Substitutions in a minibinder against quinolinate synthase NadA

Target, NadA from Bergeyella cardium (possibly a single domain): MGIQTQKKEKENLPVFDFMRFGDLQIPSGEHLLQSIQKLKEEKGILVFAHQNMSTEIKSVADVTGSSIRLLQKANENKLHTIAFCTSKTTAELAKALSPERKIIFSEPDLEKLYLSLKYELPEVIADDALLTRIEKVLSTEE

Starting binder, 81 residues: SLRKLTKTEQKILLGAVEKSDDIEDLQDWLFELGLMTEEEKEKGFTPEVVESILARAKEVMDPGAYEVFKKNFREKAKELQ

The site is mostly helical. Binder helix 1 lies against target L97, L130, I134 and L138, with salt bridges to D127, R133 and E135. Binder helix 2 covers a patch where target I68, L71 and L93 meet the polar S66, S67, T89 and T90. All structures, and all gains, losses and ties in binding, are computed rather than measured. Each mutant is made from and compared with the parent, meaning the best design so far.

1. In the K7R+E18M+E32D mutant, predicted recognition of the target is poorer than in the parent. R7 adds a salt bridge to target E142, but uncharged M18 gives up the one to R133, and the shorter D32 loses a hydrogen bond to the target's I68 backbone. These losses may outweigh the gain.

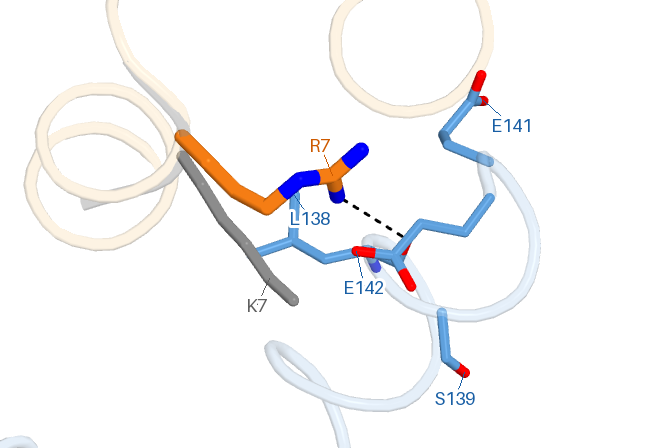
K7R near target L138, E141 and E142, with the old side chain gray, the new one orange and target residues blue. Each close-up shows one of several predicted models, with close polar atoms joined by dashes; some don't hold up in repeat predictions, and the text doesn't count them.

2. Binding-wise, the Q10W+D62T mutant is predicted to be impaired. W10 rests on target L138 as the glutamine does. In a binder loop, T62 gains a hydrogen bond to target E141, but nearby G64 loses its own, and binder K7 and W29 part from target E142 and T89, respectively.

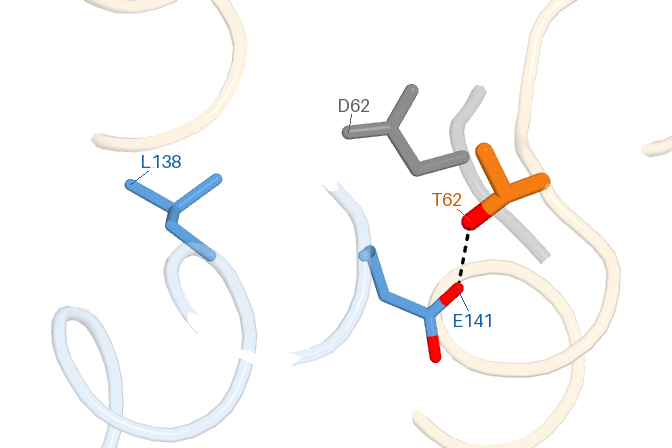
D62T with target L138 and E141.

3. With E9S+W29V, predicted binding goes down sharply. In the parent, E9 only grazes target Q72, whereas W29 spreads across target S67, I68, L71, T89, T90 and L93. The mutant cannot be placed reliably. Shrinking that broad ring to valine is the likelier cause, though it is not tested alone.

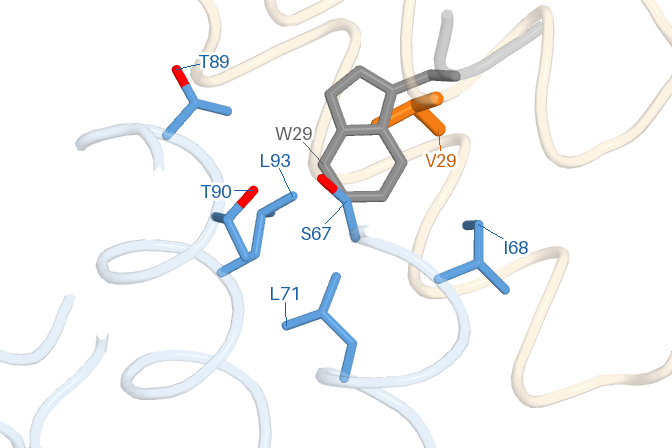
W29V among target S67, I68, L71, T89, T90 and L93.

4. In the K7R+L14E mutant, modelled recognition is about equal to the parent's. On helix 1, R7 pairs with target E141, and E14 reaches R133 and V137 where leucine only skims I134. Losses elsewhere, including the salt bridge from binder K11 to target E135, may cancel these gains. Neither substitution is kept.

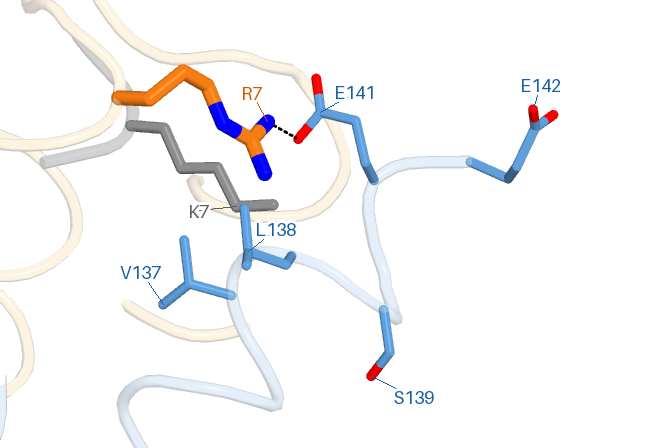
K7R beside target L138, E141 and E142.

5. Binding-wise, the Q10V mutant is essentially unchanged in the prediction and is not kept. Valine lies against target L138 just as glutamine does, which suggests that this contact has no need of the amide.

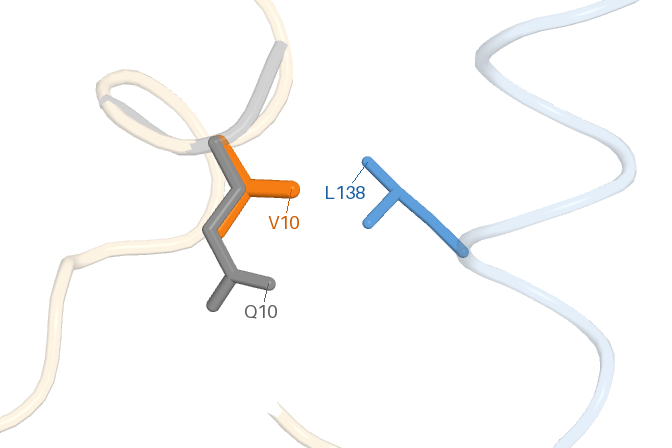
Q10V next to target L138.

6. With K7N+E32Y+P63L, expected binding falls steeply. N7 no longer reaches target E142. Y32 hydrogen-bonds to target Q72 but gives up S66 and the bond to the I68 backbone, while L63, like the proline, hardly meets the target. Either of the first two substitutions could contribute.

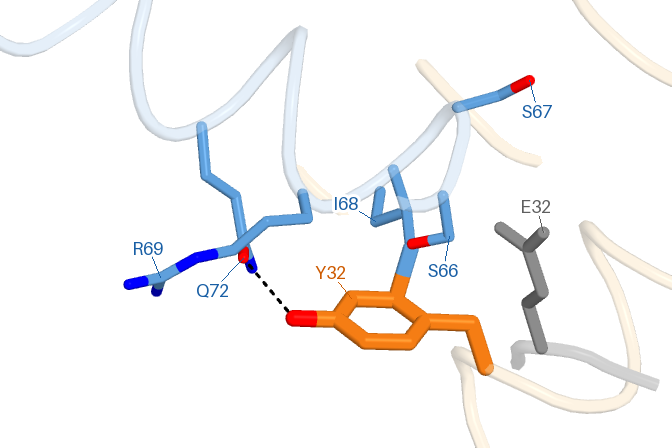
E32Y with target S66, I68 and Q72.

7. In the Q10E+G15N+D25K mutant, predicted recognition is far poorer than in the parent. No dependable bound arrangement emerges, so the cause is uncertain. The parent's G15 faces hydrophobic target L93, L130 and I134, plausibly a poor setting for an amide, but the charge changes near target L138 and S87 could also matter.

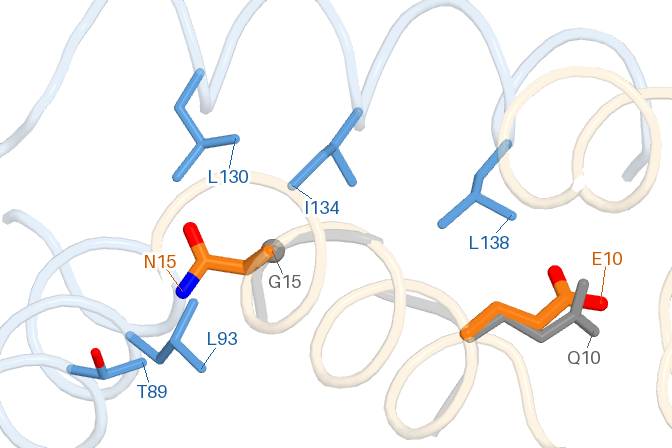
G15N and Q10E laid onto the parent's pose, with target L93, L130, I134 and L138.

8. Binding-wise, the G15L+E32W mutant is predicted to be severely impaired. L15 adds hydrophobic contact with target L93, A96, L130 and I134. However, W32 loses the hydrogen bond to the target's I68 backbone, and binder L33 comes off I68. The added bulk may keep the two helices from seating together.

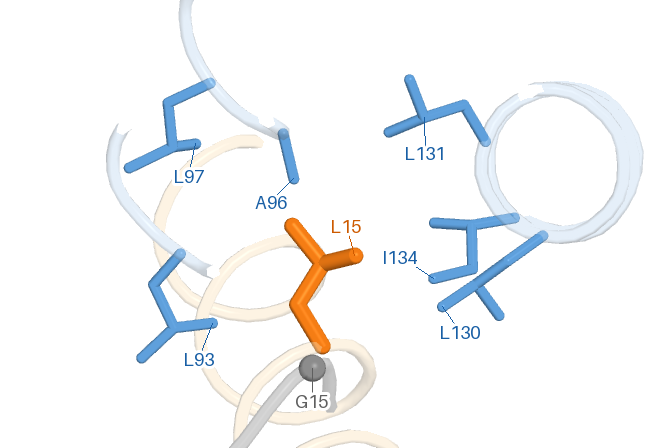
G15L among target L93, A96, L130 and I134.

9. With W29L+E32F, computed binding drops a long way. The model finds no convincing placement for this mutant. Helix 2 gives up both its broad ring and the carboxylate that bonds to the target's I68 backbone, and hydrophobic character alone appears not to replace them.

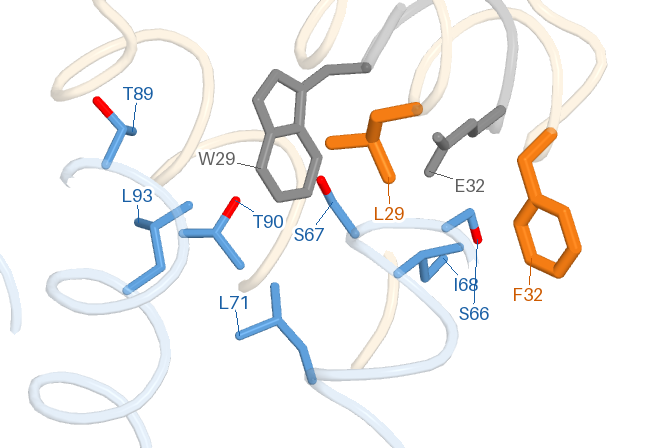
W29L and E32F with target S66, I68, L71, T90 and L93.

10. In the I12E+K19V+D62N mutant, modelled recognition is much poorer than in the parent. Of the isoleucine's partners, target I68, L71 and L97, E12 retains only L71. V19 loses the salt bridge to target D127, while N62 stays on E141. A charge on a hydrophobic surface and a broken ion pair are both plausible costs.

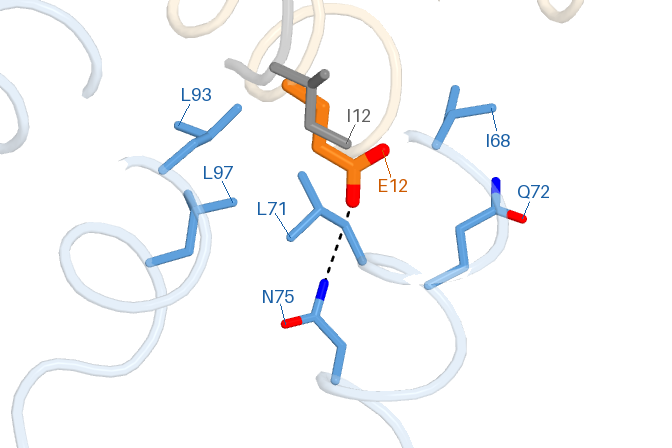
I12E among target I68, L71 and L97.

11. Binding-wise, the E18D mutant is impaired in the prediction. Aspartate keeps both the contact with target L130 and the salt bridge to R133, so the contacts do not explain the decline. The longer glutamate may allow better geometry.

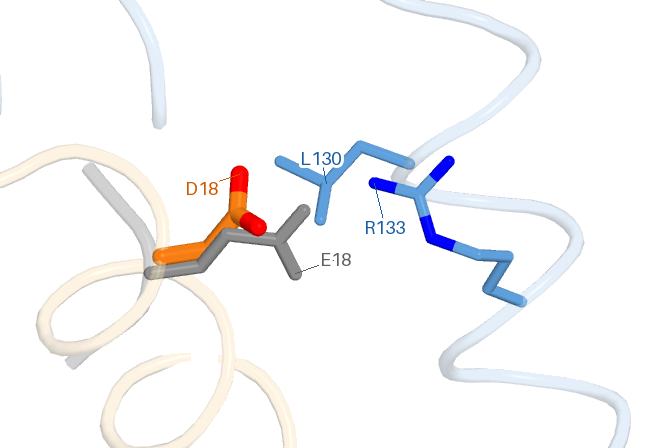
E18D beside target L130 and R133.

12. With K11H+D25W+D62E, predicted binding goes down heavily. The parent's K11 runs along target L97, I134 and L138 and pairs with E135, while binder D25 sits close to target S87 and T89. The mutant yields no trustworthy complex, so blame cannot be divided among the substitutions.

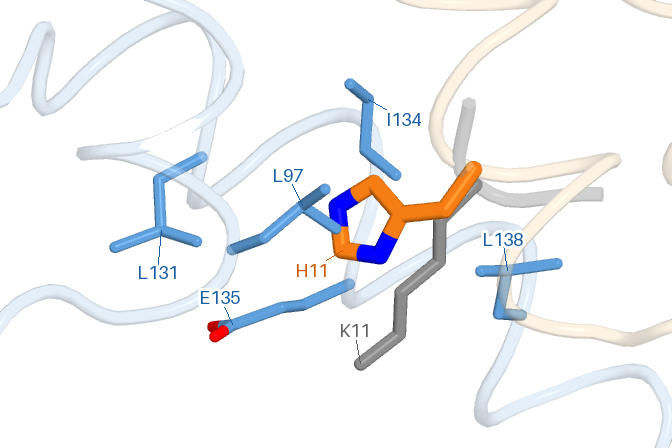
K11H with target L97, I134, E135 and L138.

13. In the W29F mutant, predicted recognition is improved over the parent. The smaller ring keeps the tryptophan's partners except target T90. Binder D25 gains a hydrogen bond to target S87, and binder E32 moves its bond from the I68 backbone to S66. Helix 2 may settle better against these polar residues. This mutant becomes the parent.

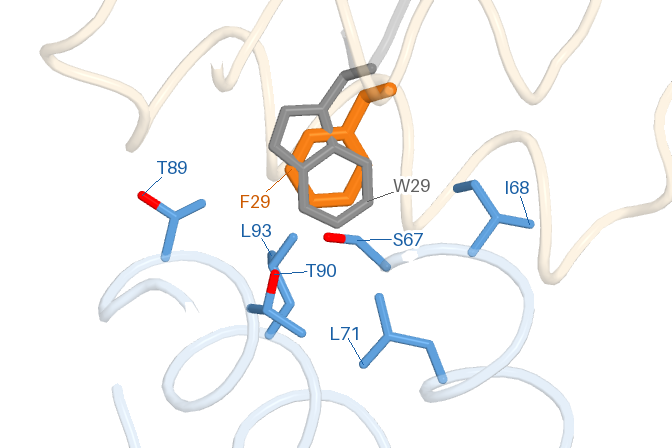
W29F among target S67, I68, L71, T89, T90 and L93.

14. Binding-wise, the N72Q mutant is predicted to be about unchanged, and it is set aside. Neither amide at this position on binder helix 5 holds a lasting contact with the target, which fits the neutral result.

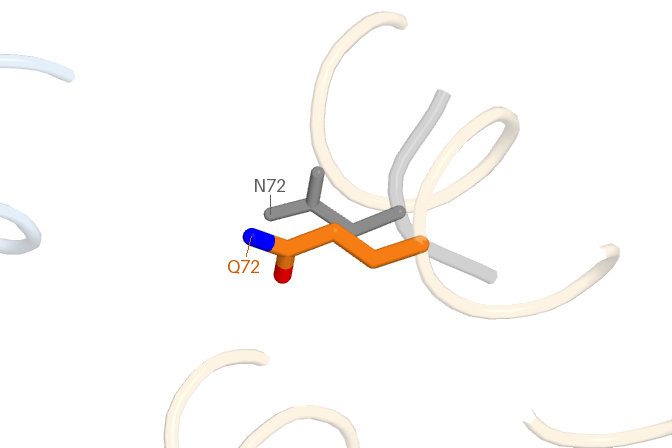
N72Q, with no target residue near enough to draw.

15. With K11A+V68T+N72Q, expected binding goes up. A11 gives up target L97 and the E135 salt bridge but sits against I134, V137 and L138. Binder T68 leaves target V137 and, like binder Q72, just brushes R133, which binder L14 now contacts. A small residue at 11 may let helix 1 fit more closely, though no mutant isolates it. All three substitutions pass into the parent.

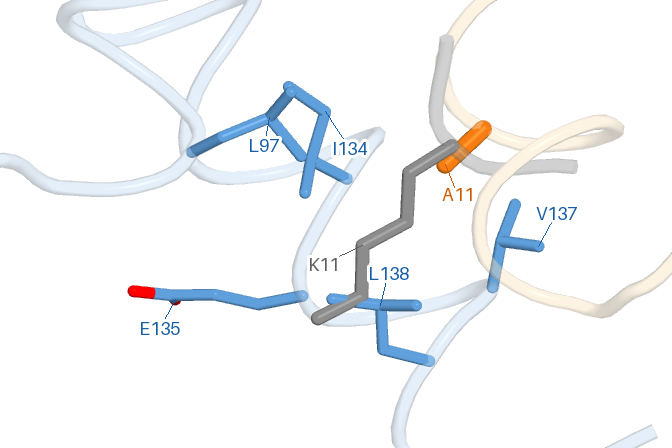
K11A with target L97, I134, E135, V137 and L138.

16. In the F29K+E32A mutant, modelled recognition is better than in the parent. K29 loses target T89 but keeps S67, I68, T90 and L93, adding a hydrogen bond to T90. Its aliphatic stem and polar tip seem to suit this mixed patch. A32 leaves target S66 and stays on I68. Both substitutions are kept, and their separate shares are unknown.

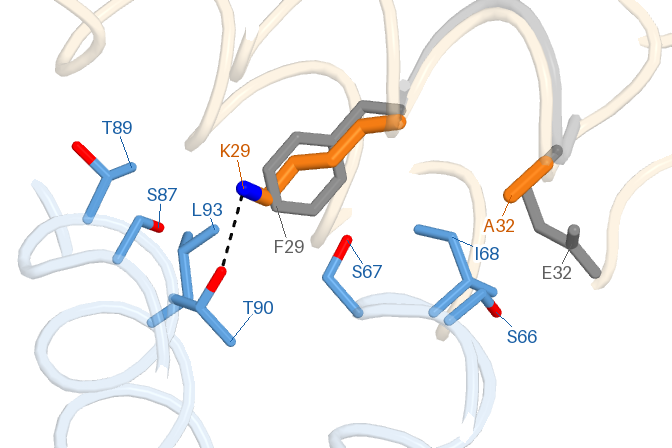
F29K and E32A with target S66, S67, I68, T89, T90 and L93.

The best design is the starting binder with K11A+W29K+E32A+V68T+N72Q. It is predicted to bind far better than the start, through a confidently modelled interface.

Final binder: SLRKLTKTEQAILLGAVEKSDDIEDLQDKLFALGLMTEEEKEKGFTPEVVESILARAKEVMDPGAYETFKKQFREKAKELQ

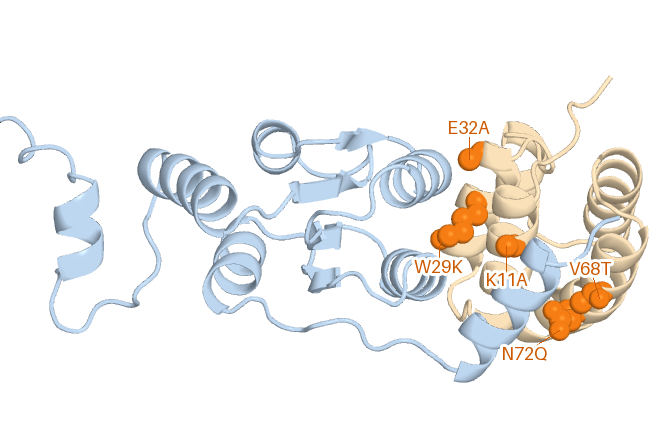
The whole final complex, with the target pale blue, the binder pale orange and side chains that differ from the start as orange spheres.

The predictions favor an interface carried by binder helices 1 and 2. On helix 1, they favor hydrophobic I12 against target L71 and L97, glutamate over aspartate at 18 for target R133, and lysine at 19 for target E92 and D127. Alanine suits position 11, at least alongside V68T+N72Q, and position 10 tolerates valine.

On helix 2, they favor a side chain at 29 that spans target S67, I68 and L93: phenylalanine over tryptophan, and better still lysine together with alanine at 32. In the final model, binder A32 and L33 cover target I68, while binder D25 hydrogen-bonds to target S87, and binder D28 to target H50 and S67.

The changes to avoid are inferred mostly from combined substitutions: valine or leucine at 29, aromatics at 32, an acid at 12, loss of the charge at 19, and larger residues in place of G15 or D25. Extra contacts do not by themselves ensure better predicted binding.